Q: The target is an archaeal SRPBCC family protein: MKESHGKNFKKIISHRHRKKTIKIKASKDKVWRKISNIAGLPTWVVDVKKTVYLSKKKKDVGAVRLITFADGNQIEEHIVAWKTGEYFTYVATDGLPLRAYVATISIKPKSKNLVELTWQSYINSKKMSEKQFTEFLAFMGSFYEASLENLKSLLQK

The starting antibody Fv, numbered sequentially along each chain, is: VH: QVQLQQSGPRLVRPSQTLSLTCAISGDTDKTKVKSYSWIRQSPSRGLEWLGRTFTKPYFDNDYAVSVKSRITVNPDTSRNQFTLQLNSVTPEDTALYYCARPNTSNPRLASALHYWGQGTLVTVSS VL: QSALTQPASVSGSPGQSITISCTGTSSVLRNNDDISWYQQHPDKAPKVLLYEVSERPSGVSSRFSGSKSGNTASLTISGLQAEDQADYHCSSWVYKIGYVFGGGTKLTVL

Folding the sequences together gives this model.
Amino acid sequence: MKESHGKNFKKIISHRHRKKTIKIKASKDKVWRKISNIAGLPTWVVDVKKTVYLSKKKKDVGAVRLITFADGNQIEEHIVAWKTGEYFTYVATDGLPLRAYVATISIKPKSKNLVELTWQSYINSKKMSEKQFTEFLAFMGSFYEASLENLKSLLQK
Amino acid sequence: QVQLQQSGPRLVRPSQTLSLTCAISGDTDKTKVKSYSWIRQSPSRGLEWLGRTFTKPYFDNDYAVSVKSRITVNPDTSRNQFTLQLNSVTPEDTALYYCARPNTSNPRLASALHYWGQGTLVTVSS
Amino acid sequence: QSALTQPASVSGSPGQSITISCTGTSSVLRNNDDISWYQQHPDKAPKVLLYEVSERPSGVSSRFSGSKSGNTASLTISGLQAEDQADYHCSSWVYKIGYVFGGGTKLTVL
Repeated sequence: MKESHGKNFKKIISHRHRKKTIKIKASKDKVWRKISNIAGLPTWVVDVKKTVYLSKKKKDVGAVRLITFADGNQIEEHIVAWKTGEYFTYVATDGLPLRAYVATISIKPKSKNLVELTWQSYINSKKMSEKQFTEFLAFMGSFYEASLENLKSLLQK
Repeated sequence: QVQLQQSGPRLVRPSQTLSLTCAISGDTDKTKVKSYSWIRQSPSRGLEWLGRTFTKPYFDNDYAVSVKSRITVNPDTSRNQFTLQLNSVTPEDTALYYCARPNTSNPRLASALHYWGQGTLVTVSS
Repeated sequence: QSALTQPASVSGSPGQSITISCTGTSSVLRNNDDISWYQQHPDKAPKVLLYEVSERPSGVSSRFSGSKSGNTASLTISGLQAEDQADYHCSSWVYKIGYVFGGGTKLTVL
């Protein structure tokens, strides 16, 4: 632990929790079938060109997906927690300039044909300046919001 | 029309750093993240991709294994440019260098290099 | 040495069809649709002819077509013309490797 200089030691904020919640007028089973197809990202996540499995498993802990975005960037993600009908958690292991990216997509039934869906993540910067990290977080927020609106539109048909 | 114009020295001494610039003009969509690549070509190696960067500095660069320890590719979005720096060059780095990028109008086009610079022949010699 | 293998040369007469092959491994070709073909005239930069195995960009003649079977991608040029005399390169984008190019094929039009 480094000794601070006086009382004005400044900490650089390098991590953040992001969370977006929406309500979807659809059954729990319909919503779960859509989000649990973890290679189905091109159908609802903005700017995804394709998603393929790198693992034999296509669901549950140990499934690994490779996401290719429209700009050519590729992100490798590993499923690390899974509860059928409720949530799954994944980590990004490649493709982002982050020390950590851990995300959960979860659903909570509110009534027979209404669910609350939450996409949340812990994001820890690797080498970004404070300004760059702020810009990245804004990008991530808009990305989640636009993608969730696409998902809602598809499921409420 | 998107055009790529290259600049930089044509002769570099061994052990020095090769630096090239690619200037982009005619790009009408500044809101999309774009990727930019450097490729070189020689009679003995053919076309060889070196690396790429993105217009947003918070995406990781991709580099070819053969040059990964020596290469940096950087965007300069404010000047509509991107650069190649290749450290510790040897005569084996003598080649015709190109910058290139995909067409971003269709996500399926993202892997193909549609726009190329005019090429810069760089000789590494003492 | 390239992970994608092309014949060094191929020739044909005007009006004929010719096919240029590009052979690789399962990860580079069979299981990968990020495959492109480039035409390169002397002293010019490459020009993309096909992407995603068989798709043509706007402005590319329908005389150029592409296919893939197993570990081999193919470029077919129908109705061969004198201006088709050039070098042809296949390429593949491979995760964690990057763009991989074939060694190139010189097409001579008689």

A: All structures and binding effects here come from computation rather than measurement.

Q: What does heavy-chain F59D + light-chain Y95D do?

A: Heavy-chain F59 rests on target N73, while light-chain Y95 lies against target L54, L66 and Q74 and hydrogen-bonds to E76. The variant is predicted to bind far more weakly. No reliable pose emerges, but aspartate plausibly sacrifices packing and repels target E76.

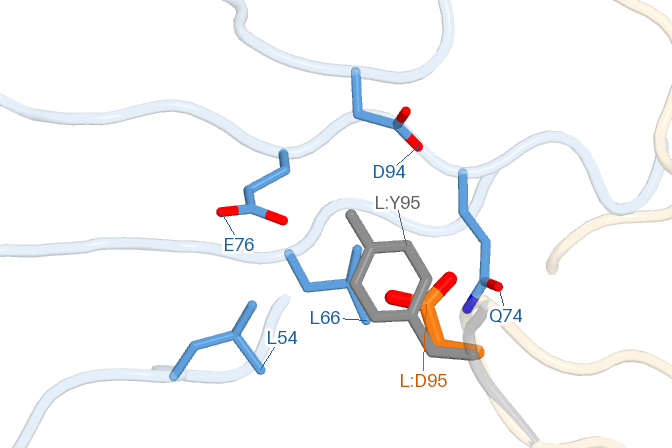
Light-chain Y95D is overlaid on the earlier pose near target L54, L66 and E76, with the old side chain gray, the new orange and target residues blue. The close-ups each come from a single predicted structure, whose polar contacts are dashed; a bond that most other predictions lack is treated as absent in the text.

Q: And heavy-chain V33S + D60Q?

A: The valine touches target D71, and the aspartate target P97. Predicted binding is tighter, making this the current lead. Serine adds a hydrogen bond to D71 and glutamine settles against target L96; either could explain the gain.

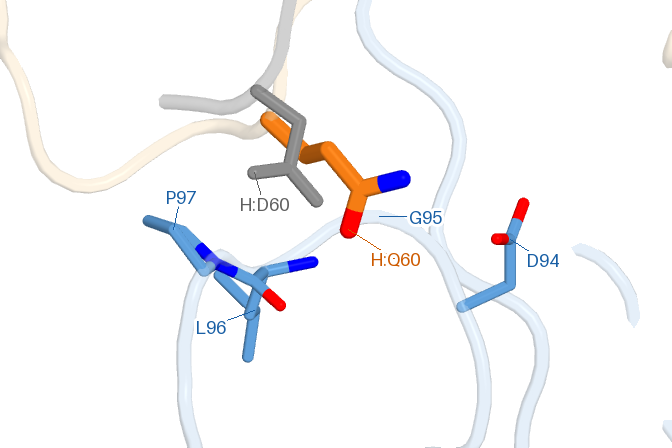
Heavy-chain D60Q is shown beside target L96 and P97.

Q: What about heavy-chain R52L + light-chain Y95H?

A: The arginine hydrogen-bonds to the target's G72 backbone; the tyrosine, besides its packing, now bonds to target E76 and D94. This pair is predicted to bind much more weakly than the current lead. Leucine finds no stable contact, and histidine keeps only L66 and the E76 bond, so both losses may contribute.

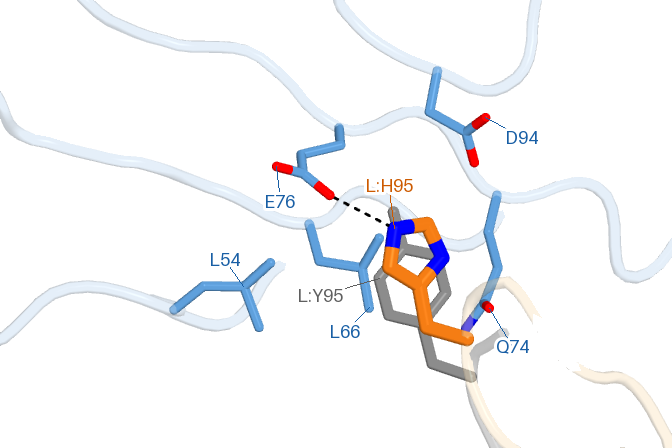
Light-chain Y95H appears with target L54, L66, E76 and D94.

Q: How does heavy-chain F59L + Q60N fare?

A: Both old residues touch target L96, and the phenylalanine also meets N73. The variant is predicted to bind more tightly and becomes the current lead. Leucine retains N73, asparagine only grazes the target, and heavy-chain Y58 loses target F139. These contacts do not explain the gain.

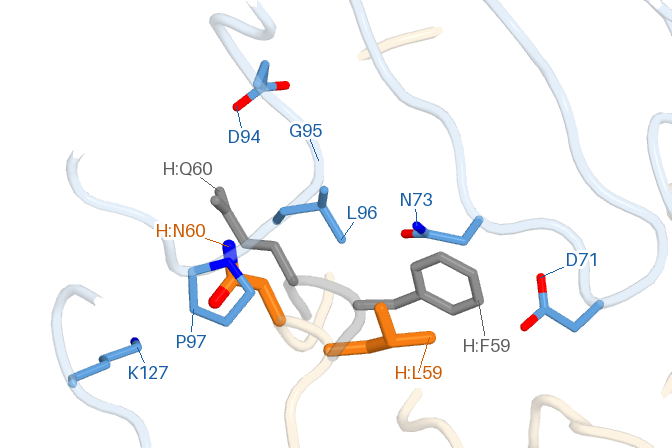
Heavy-chain F59L + Q60N is shown near target N73, L96 and P97.

Q: What happens with heavy-chain K56F + light-chain D34Y?

A: The lysine skims target F139, while the aspartate forms salt bridges with target K49 and K50. Predicted binding weakens. Phenylalanine meets target E135 and F136 and tyrosine hydrogen-bonds to T68, but the pose shifts and heavy-chain Y58 leaves target M128 and F136. The new contacts probably cannot repay the lost bridges and packing.

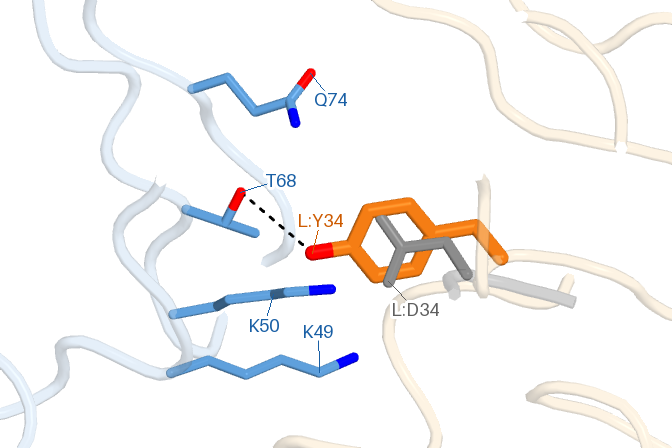
Light-chain D34Y is drawn with target K49, K50 and T68.

Q: And heavy-chain R52A + Y58N?

A: The arginine holds the target's G72 backbone, and the tyrosine leans on target M128 and F136. The variant is predicted to bind far more weakly. There is no trustworthy pose to inspect, though the shorter side chains likely surrender both interactions.

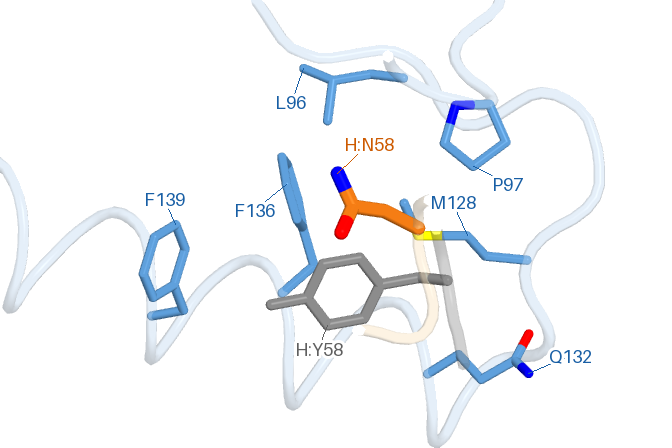
Heavy-chain Y58N is overlaid on the earlier pose near target M128 and F136.

Q: What does heavy-chain S111F do?

A: The serine hydrogen-bonds to target K49. With this swap the antibody is predicted to bind more tightly, so it becomes the current lead. The ring lies against target K49, T68 and G72, although heavy-chain A110 loses target A70. Broader packing seems worth more here than the hydrogen bond.

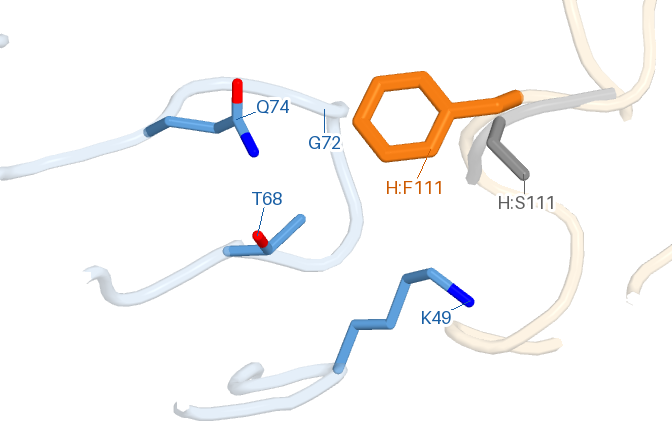
Heavy-chain S111F appears among target K49, T68 and G72.

Q: How about heavy-chain S35K + light-chain Y95R?

A: The serine brushes target D71; the tyrosine covers target L54, L66 and Q74 and bonds to E76 and D94. Much weaker binding is predicted. Lysine hydrogen-bonds to the D71 backbone and arginine forms salt bridges with E76 and D94, but L54 is let go. Light-chain K96 also loses its bridge to target E76, and heavy-chain packing on target G72 and N73 thins. New charge pairs apparently cannot replace what they disrupt.

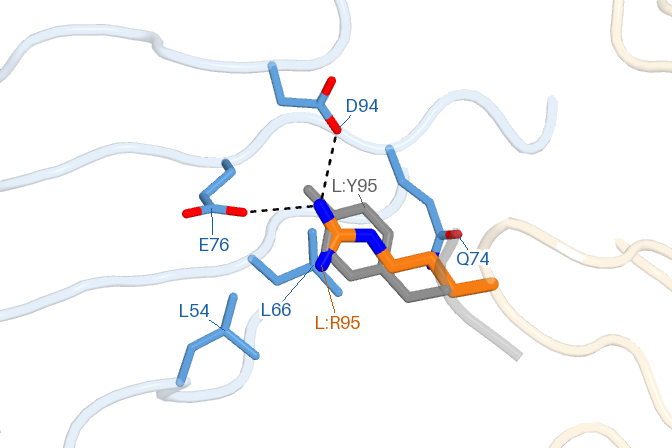
Light-chain Y95R is shown with target L66, Q74, E76 and D94.

Q: And heavy-chain S35I + light-chain Y95L?

A: Again the serine starts near target D71, with the tyrosine supplying packing and hydrogen bonds. This variant too is predicted to bind far more weakly. Isoleucine contacts D71, while heavy-chain F54 loses target G72. Leucine keeps target L54 and L66 but none of the polar partners, suggesting that hydrophobicity alone is insufficient, though neither swap is isolated.

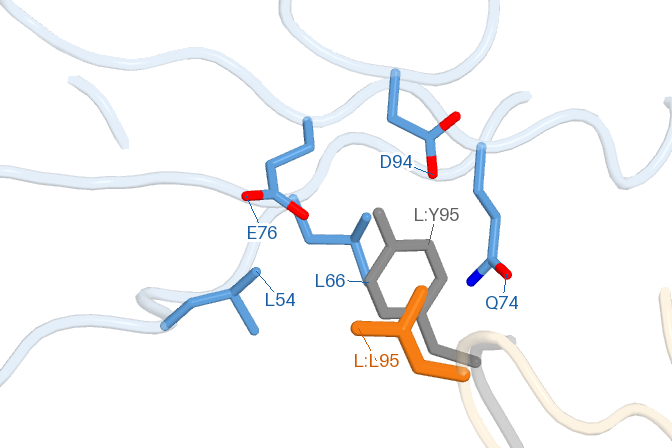
Light-chain Y95L is drawn beside target L54, L66 and Q74.

Q: What comes of heavy-chain K34R?

A: The lysine makes only glancing contact with target D71. Predicted binding is essentially unchanged, and the current lead stays. Arginine is just as marginal, as might be expected for a like-charged swap at the interface's edge.

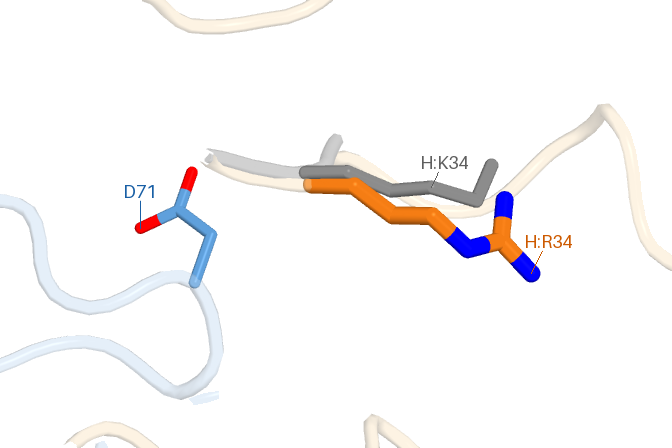
Heavy-chain K34R appears near target D71.

Q: What about heavy-chain R52N + light-chain E52P?

A: The arginine bonds to the target's G72 backbone, and the glutamate pairs with target K49. The prediction is weaker binding. Neither replacement engages the target consistently, and heavy-chain F111 trades target K49 for Q74. Losing both polar links is the likely cost.

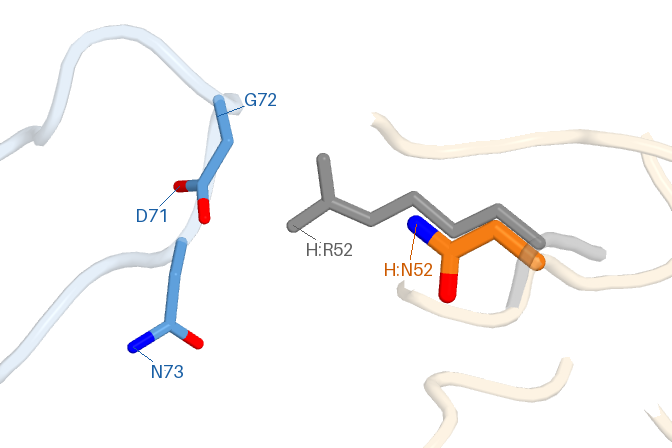
Heavy-chain R52N is shown with target D71, G72 and N73.

Q: And heavy-chain F54L + light-chain E52R?

A: The phenylalanine spans target D71, G72 and N73, while the glutamate bridges to target K49. This variant is predicted to bind more weakly. Leucine misses G72, and arginine puts positive charge near target K50. Heavy-chain P107 and F111 also lose target A70 and K49, respectively. Repulsion and lost packing probably outweigh the contacts gained elsewhere.

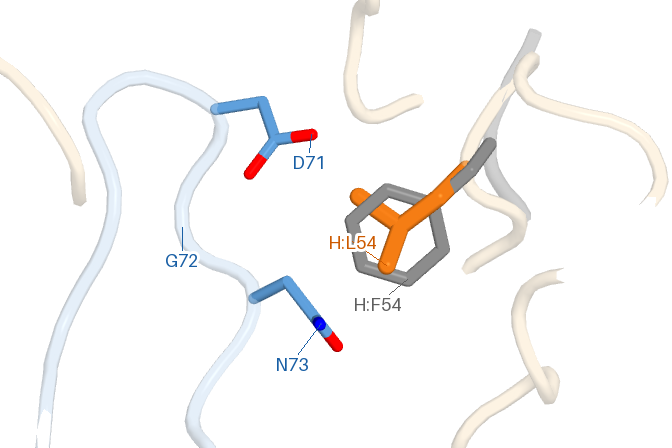
Heavy-chain F54L is drawn against target D71, G72 and N73.

Q: How does heavy-chain A110K fare?

A: In the current lead, the alanine nestles against target K49. Binding is predicted to weaken. The new lysine has no lasting partner, heavy-chain F111 and light-chain D34 both lose target K49, and heavy-chain P107 loses target A70. A long, positive side chain seems ill suited beside the target's lysines.

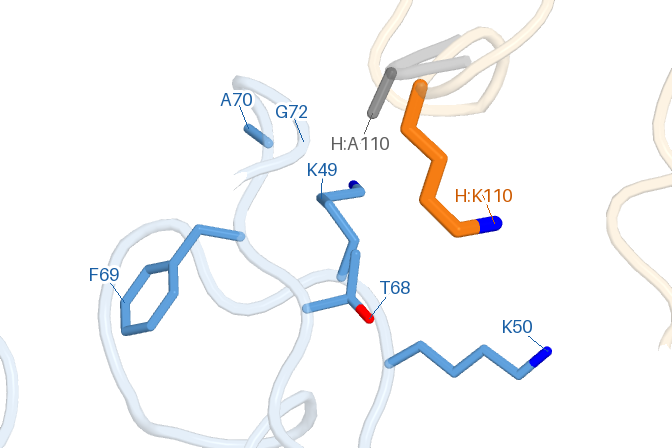
Heavy-chain A110K appears near target K49, K50 and A70.

Q: What happens with heavy-chain P57G + Y58I?

A: The proline scarcely reaches target Q132 and E135, and the tyrosine rests on target M128 and F136. The variant is predicted to bind about as tightly, so the current lead stands. Glycine makes no stable contact, while isoleucine meets Q132 and F136, perhaps preserving enough hydrophobic packing on that helix.

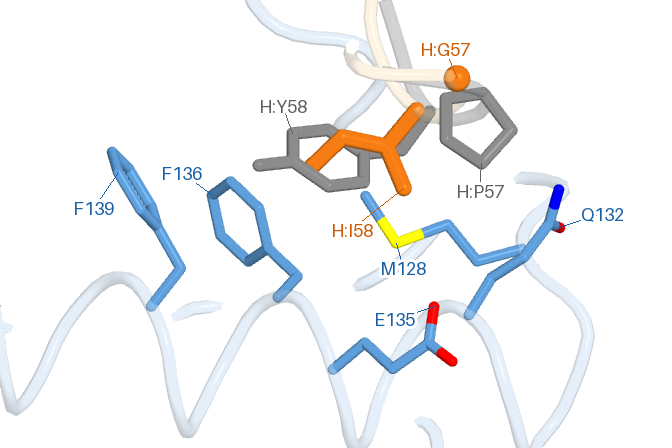
Heavy-chain P57G + Y58I is shown with target M128, Q132, E135 and F136.

Q: Which design ranks best overall?

A: The one carrying heavy-chain V33S + F59L + D60N + S111F, with position 60 reached by way of glutamine. It is predicted to bind far more tightly than the start, with a confidently modelled interface: VH: QVQLQQSGPRLVRPSQTLSLTCAISGDTDKTKSKSYSWIRQSPSRGLEWLGRTFTKPYLNNDYAVSVKSRITVNPDTSRNQFTLQLNSVTPEDTALYYCARPNTSNPRLAFALHYWGQGTLVTVSS VL: QSALTQPASVSGSPGQSITISCTGTSSVLRNNDDISWYQQHPDKAPKVLLYEVSERPSGVSSRFSGSKSGNTASLTISGLQAEDQADYHCSSWVYKIGYVFGGGTKLTVL

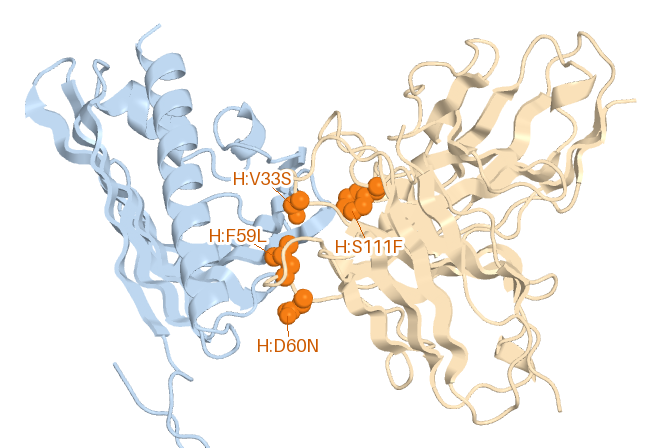
The whole final complex shows the target pale blue, the binder pale orange and side chains differing from the start as orange spheres.

Q: What does this target want from a binder?

A: Along target D71, G72 and N73, the predictions favor hydrogen bonds from heavy-chain S33 and R52, with hydrophobic packing from heavy-chain F54 and L59. Around target K49 and K50, they favor acidic light-chain D34 and E52, a small heavy-chain A110 and an aromatic heavy-chain F111.

The mixed patch of target L54, L66, Q74, E76 and D94 appears to suit light-chain Y95, which offers both a ring and a hydroxyl, flanked by light-chain W93 and K96. Heavy-chain position 58 seems to need hydrophobic bulk against target F136, though not necessarily a ring.

The predictions argue against adding positive charge near the target's lysine pair, removing the acids facing it, or replacing heavy-chain R52 or light-chain Y95. Most swaps come in pairs, so the clearest individual preferences are at heavy-chain positions 110 and 111.